Researcher: The target is the plasmid stabilization system protein from the Bacteroidota/Chlorobiota group, or possibly one domain of it: MNFSIVWSEFAESQLDEIYDYYCGEVGKEFAAKFVKGIINEPNKLLTTPFIGQEEELLKGRKIQYRYLVYKNYKLIYSVDLDNGLIRIADVFDTRQNPPKIRRNK

The starting nanobody, numbered sequentially along its chain, is: ELQLVESGGGLVQAGGSLTVSCAASGFALSSYAMGWSRQAPGKERELVAYIFSGGSINYEDTVKGRFTISRDNAKNTLYLQMNSLKPEDTAMYYCARLFPKTIAPLYWGQGTQVTVSG

Predicted complex (target, then binder):
Amino acid sequence: MNFSIVWSEFAESQLDEIYDYYCGEVGKEFAAKFVKGIINEPNKLLTTPFIGQEEELLKGRKIQYRYLVYKNYKLIYSVDLDNGLIRIADVFDTRQNPPKIRRNK
Amino acid sequence: ELQLVESGGGLVQAGGSLTVSCAASGFALSSYAMGWSRQAPGKERELVAYIFSGGSINYEDTVKGRFTISRDNAKNTLYLQMNSLKPEDTAMYYCARLFPKTIAPLYWGQGTQVTVSG
């Protein structure tokens, strides 16, 4: 089955926030490379959609969420088998309070 | 649902021309950075042309002067006109919606094959 990746509006907004953060902390060149790495990380899911760990803090929702790790960030995703989609729901900084991961709807 | 569908690929002789198209649905392509990436067998995918929502256009050096990216906002369609084609242009061509700050593809279609013989 061929999968496609889609990013939620919330996940895209997190990419913008991460870019701005690293622009301030390091510089534009580093921020661009870092965020490019985040955007490319889910590409491995196109052939192995279930390789990510199940996200324990989101258990009990109708959708089963999984995650990949890139540096200090979790890329929260779900697999939509019916539509052949990998839906990136959030890019969450693991240095934040873990219950904040539930902010993603 | 967001969808990108490429078409117009085929076999063409070296020195020839070909235009590939990308029909977008589920979003207005004029509101986003859009581009064309290509991947030859055994090689990494590379972004060759892109257009920002404001209309600014950029090309990778190896295609500059030969390829032209354009969009038709009324048809919600992105184009890549390829002239003076070379065998090294042989690749699967993907239409992509880009994250503008990094030009990394967030979404892409299934691609259309362009094969340049000779």

Modeller: All structures and outcomes here are predicted, and none rests on measurement.

Researcher: What does F99W do in the binder's CDR3 loop?

Modeller: It is predicted to diminish binding. Phe99 rests against the target's helical residues Leu15, Asp16, Val35 and Ile39, whereas the tryptophan variant has no reliable pose. The double ring may be too bulky there. The starting design remains the current lead.

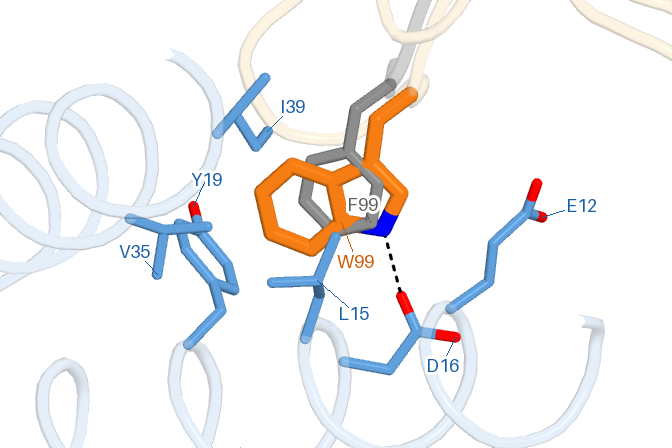
F99W near target Leu15, Asp16, Val35 and Ile39, with the old side chain gray, the new one orange and target residues blue. Here and below, any dashes link polar atoms that lie close in one sampled model; some don't hold up in repeat predictions, and the text doesn't count them.

Researcher: And L29I, in CDR1?

Modeller: Predicted binding is essentially unchanged. Neither side chain keeps a contact with the target, which probably explains the indifference. The swap is not kept.

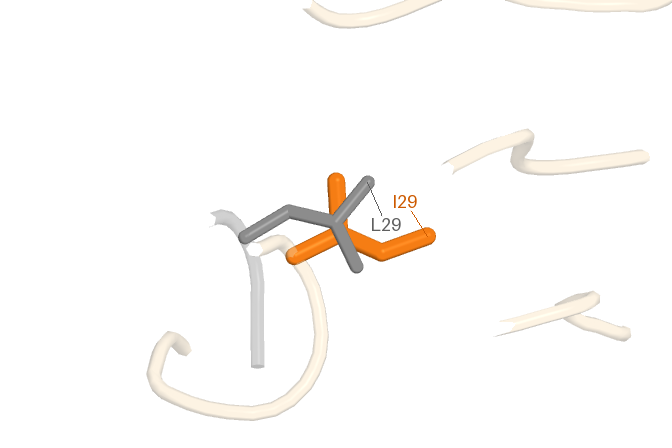
L29I, with no target residue close enough to draw.

Researcher: What about R97S with F99H, both in CDR3?

Modeller: The predicted effect is strongly negative. Serine cannot replace Arg97's salt bridge to target Glu12, and histidine is more polar than the phenylalanine that covers a largely hydrophobic patch. Either could be responsible, and the variant cannot be placed with confidence.

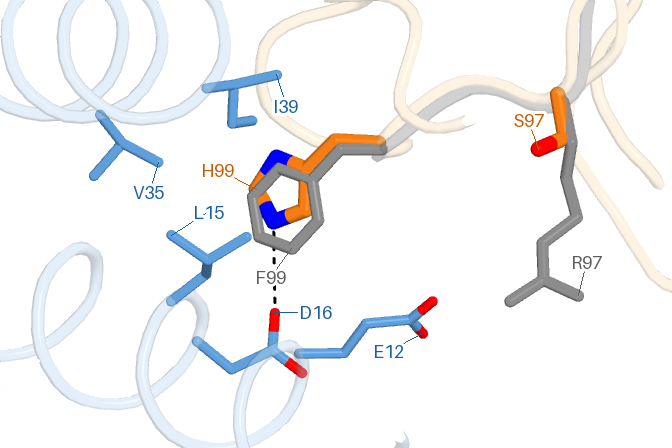
R97S and F99H near target Glu12, Leu15, Asp16, Val35 and Ile39.

Researcher: How does L106Y fare, further along CDR3?

Modeller: Predicted binding is sharply reduced. Leu106 nestles against target Trp7, Glu12 and Ile39, where a strand meets the helices. No dependable pose emerges with tyrosine, whose long, rigid ring may not fit that space.

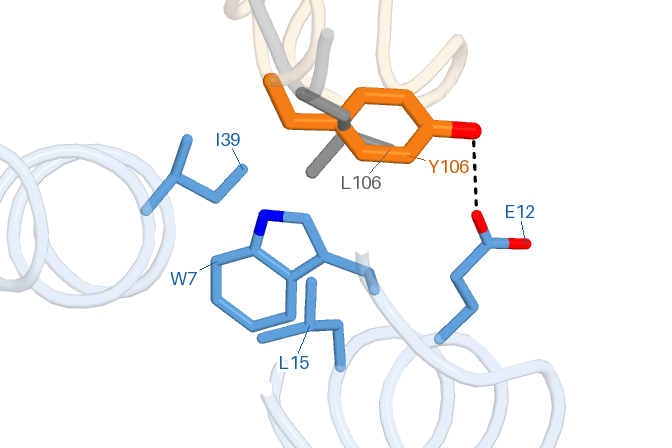
L106Y beside target Trp7, Glu12, Leu15 and Ile39.

Researcher: What happens with R97I and A104P in the same loop?

Modeller: Together they are predicted to diminish binding greatly. Isoleucine removes the charge that pairs with target Glu12, while proline replaces an alanine touching target Ile39 and could strain the loop. The resulting arrangement is uncertain, and the two effects cannot be separated.

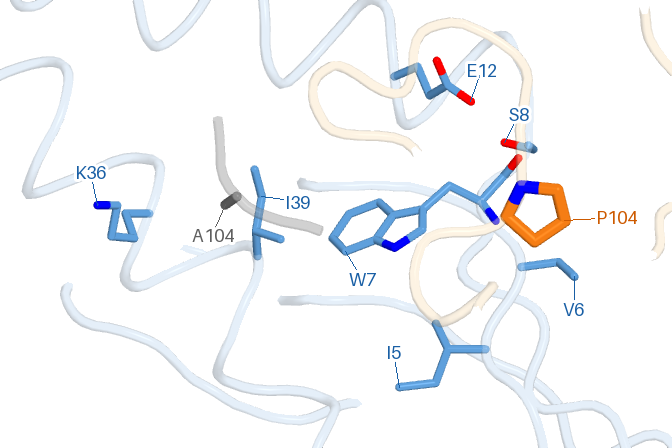
A104P, with the variant laid onto the earlier design's pose, and target residues including Trp7, Glu12, Lys36 and Ile39.

Researcher: And L106D with Y107L?

Modeller: The predicted effect is strongly negative, with no trustworthy pose. Aspartate would put a negative charge near target Glu12 in place of leucine's hydrophobic packing. Tyr107 lies against target Val6 and Trp7 and hydrogen-bonds to the Trp7 backbone and Glu12. Losing it might matter too, but this pair cannot show that.

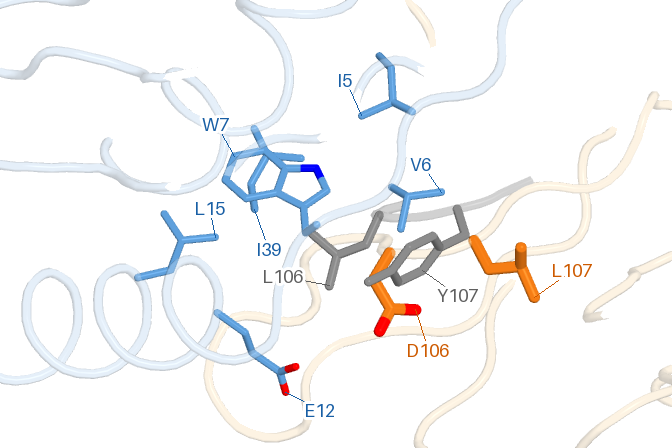
L106D and Y107L near target Val6, Trp7, Glu12 and Ile39.

Researcher: What does L106I do alone?

Modeller: Predicted binding is reduced. The variant has no well-defined placement to compare with leucine's fit against target Trp7, Glu12 and Ile39. Isoleucine has the same size and similar hydrophobicity but branches nearer the backbone, so shape appears to matter here.

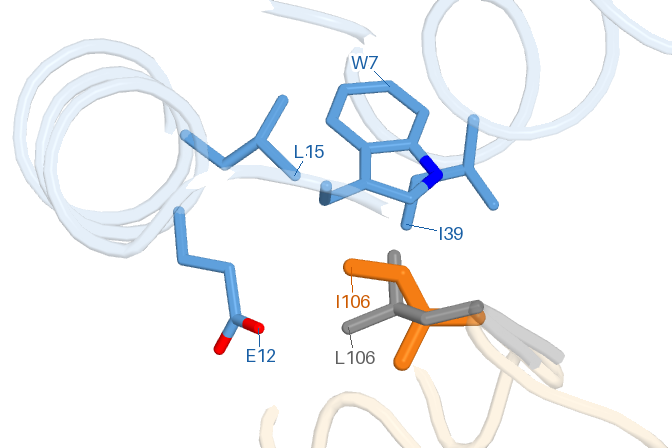
L106I beside target Trp7, Glu12, Leu15 and Ile39.

Researcher: How about the CDR3 neighbours A104M and P105Y?

Modeller: This pair is predicted to diminish binding. Ala104 touches target Ile39, which Pro105 only grazes. Replacing proline may loosen the loop, but the new side chains cannot be located reliably, so neither takes the blame. The starting design is still the current lead.

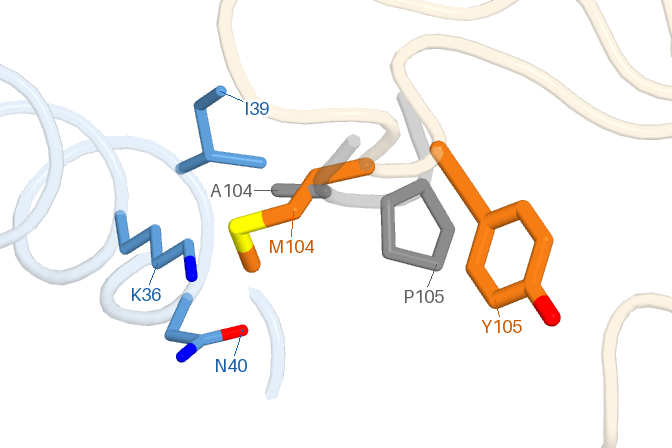
A104M and P105Y near target Lys36, Ile39 and Asn40.

Researcher: What about K101R with T102I, in the middle of CDR3?

Modeller: Predicted binding is improved. Arg101 keeps lysine's salt bridges to target Asp16 and Asp20 and its contact with Tyr19. Ile102 retains threonine's contacts with target Ala32, Val35 and Lys36 and also reaches Tyr19, although binder Ala104 eases away from target Ile39. Broader hydrophobic coverage may explain the gain, but arginine could contribute too. Both swaps enter the current lead.

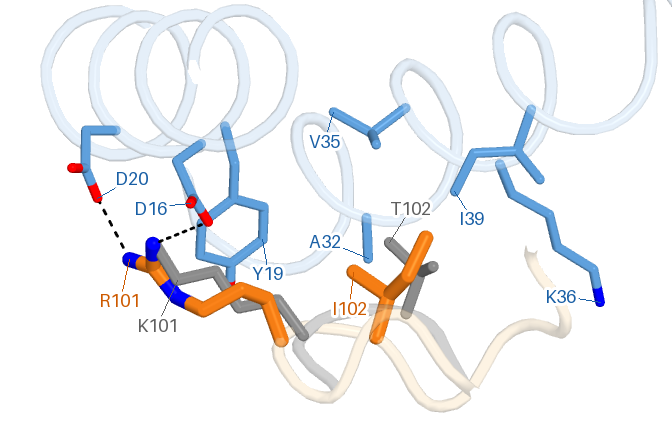
K101R and T102I near target Asp16, Tyr19, Asp20, Ala32, Val35 and Lys36.

Researcher: What does Y107Q do on that background?

Modeller: It is predicted to boost binding. Tyrosine's packing on the target strand and its hydrogen bonds to target Trp7 and Glu12 disappear, and glutamine merely brushes target Ile5 and Val6. These contacts do not explain the gain, though the tyrosine is evidently dispensable. Gln107 is carried forward.

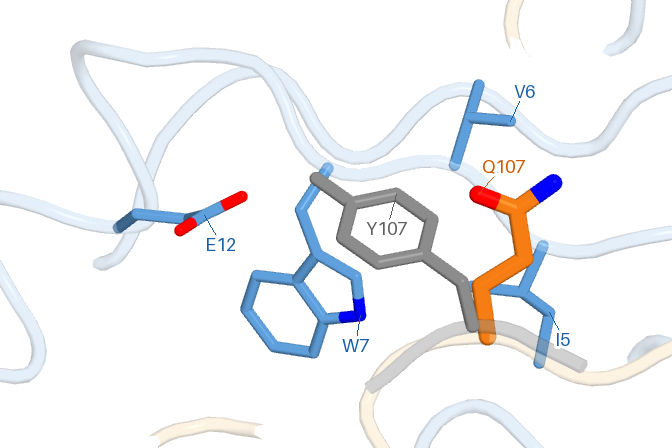
Y107Q beside target Ile5, Val6, Trp7 and Glu12.

Researcher: And F99G?

Modeller: Predicted binding is greatly reduced, and no convincing pose remains. Glycine has no side chain to cover target Leu15, Asp16, Val35 and Ile39. Losing that packing is the likely cause, perhaps compounded by a floppier loop.

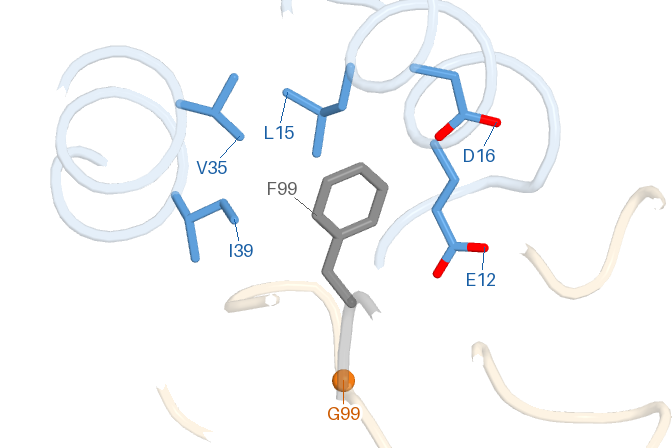
F99G near target Leu15, Asp16, Val35 and Ile39.

Researcher: How does L106H fare?

Modeller: The predicted effect is strongly negative. Like leucine in the current lead, histidine touches target Trp7 and Glu12 and makes a backbone hydrogen bond to Trp7. It adds a hydrogen bond to Glu12 but loses target Ile39. Elsewhere, binder Gln107 settles against target Val6, and binder Gln110 hydrogen-bonds to target Ser4. These additions apparently cannot replace leucine's hydrophobic fit.

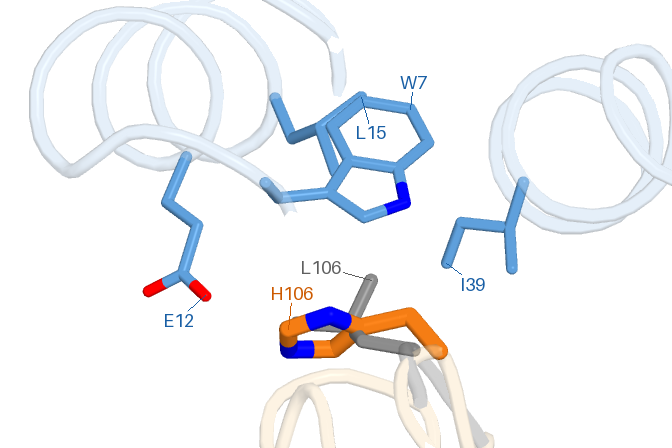
L106H beside target Trp7, Glu12, Leu15 and Ile39.

Researcher: What happens with R101E?

Modeller: It is predicted to diminish binding severely. Glutamate still touches target Tyr19, but the salt bridges to target Asp16 and Asp20 are gone, and its negative charge sits close to Asp16. Since lysine and arginine both form those bridges, this position appears to need a positive charge.

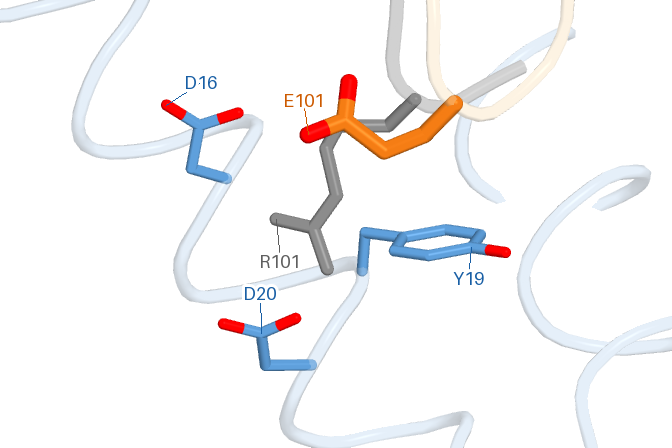
R101E near target Asp16, Tyr19 and Asp20.

Researcher: And F99S?

Modeller: Predicted binding is much reduced. Serine only skims target Asp16 and gives up the ring's contacts with Leu15, Val35 and Ile39, while binder Ile102 loses target Ala32. Binder Ala104 gains contact with target Lys36, and binder Gln110 hydrogen-bonds to target Ser4, but neither seems to compensate for the uncovered hydrophobic patch.

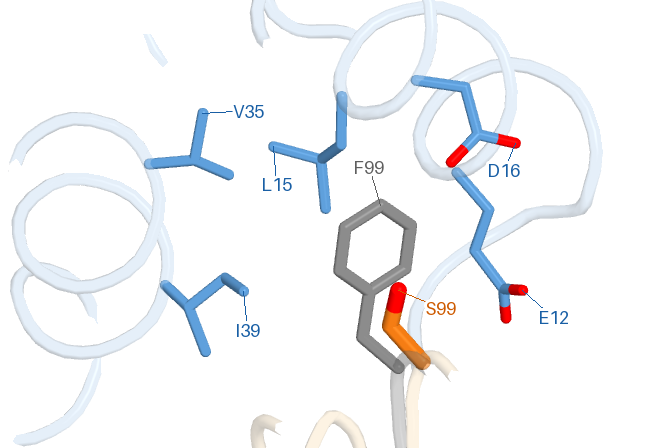
F99S near target Leu15, Asp16, Val35 and Ile39.

Researcher: What does A104Y do?

Modeller: The predicted effect is positive. Alanine hardly reaches target Ile39 in the current lead, whereas tyrosine lies along the target helix at Lys36, Ile39 and Asn40 and hydrogen-bonds to Asn40. Binder framework residue Leu2 also gains contact with target Val6. A ring with a polar tip plausibly suits this mixed surface. Proline and methionine lack that combination, though their companion swaps cloud the comparison. Tyr104 joins the current lead.

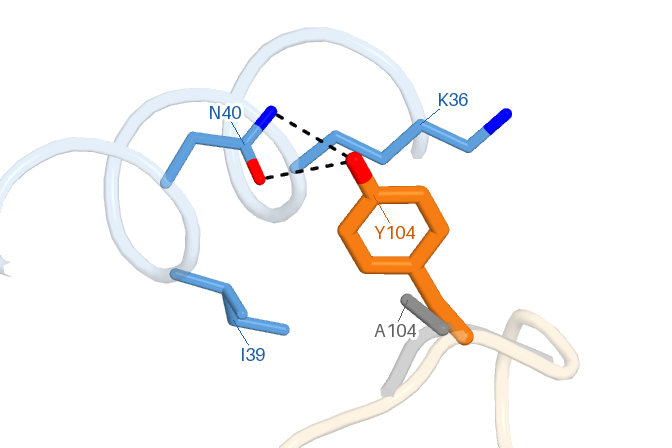
A104Y beside target Lys36, Ile39 and Asn40.

Researcher: How about I102W?

Modeller: It is predicted to diminish binding sharply. Ile102 fits among target Tyr19, Ala32, Val35 and Lys36, while the tryptophan variant has no settled placement. A site that accepts threonine and isoleucine may lack room for so large a ring.

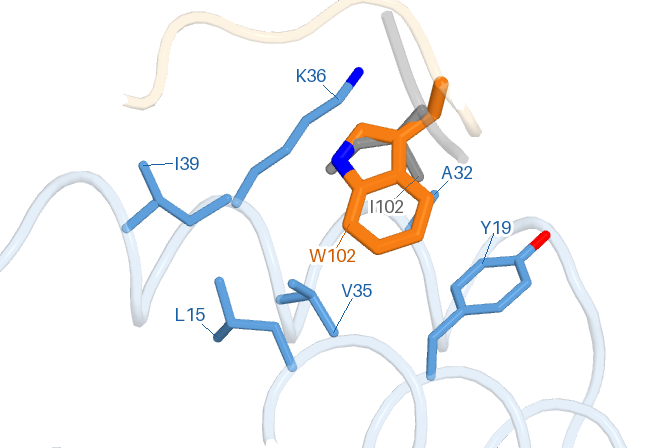
I102W near target Tyr19, Ala32, Val35 and Lys36.

Researcher: And I57T, in CDR2, with F99Y?

Modeller: Predicted binding is about the same. Position 57 makes no lasting target contact before or after. Tyr99 keeps phenylalanine's packing and adds hydrogen bonds to the backbone of target Leu15 and Asp16 and to the Asp16 side chain. The similar ring seems tolerated, but the pair brings no net gain and is not kept.

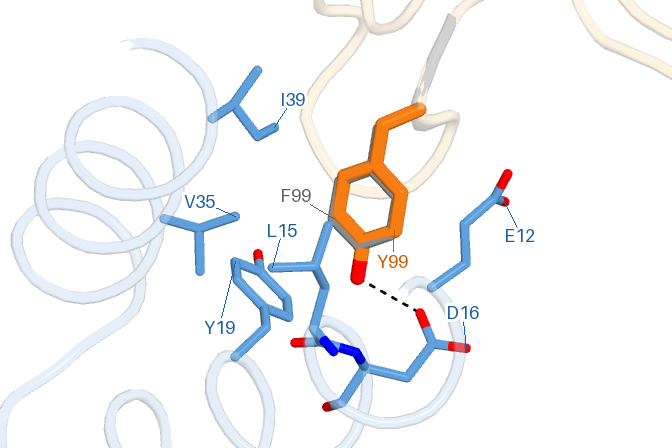
F99Y near target Leu15, Asp16, Val35 and Ile39.

Researcher: Which design is best overall?

Modeller: The one carrying K101R, T102I, A104Y and Y107Q, which has a confidently modelled interface and greatly improved predicted binding over the start: ELQLVESGGGLVQAGGSLTVSCAASGFALSSYAMGWSRQAPGKERELVAYIFSGGSINYEDTVKGRFTISRDNAKNTLYLQMNSLKPEDTAMYYCARLFPRIIYPLQWGQGTQVTVSG

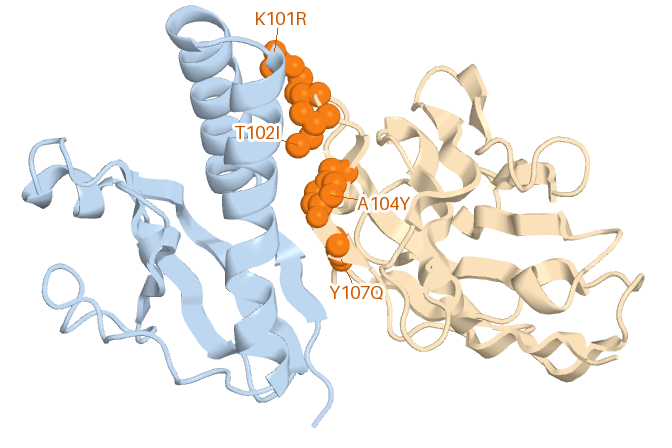
The final complex, with the target pale blue, the binder pale orange and the side chains changed by K101R, T102I, A104Y and Y107Q as orange spheres.

Researcher: What does this target want from a binder?

Modeller: The predictions favor a CDR3 with a closely fitted hydrophobic centre and positive charges beside it. Position 99 suits phenylalanine, or apparently tyrosine, over target Leu15, Val35 and Ile39. Position 106 prefers leucine against target Trp7 and Ile39, even over isoleucine. Arg101 pairs with target Asp16 and Asp20, and Arg97 with target Glu12, although no variant isolates Arg97's contribution.

Around that centre, they favor isoleucine at 102 alongside Arg101, tyrosine at 104 reaching target Asn40, and glutamine over tyrosine at 107. The framework adds support, with Glu1 at target Leu85 and Arg87, Leu2 at target Val6, and Trp108 at target Asn43.

They argue against tiny side chains at 99, tryptophan at 99 or 102, a negative charge at 101, and trading leucine's fit at 106 for extra hydrogen bonds.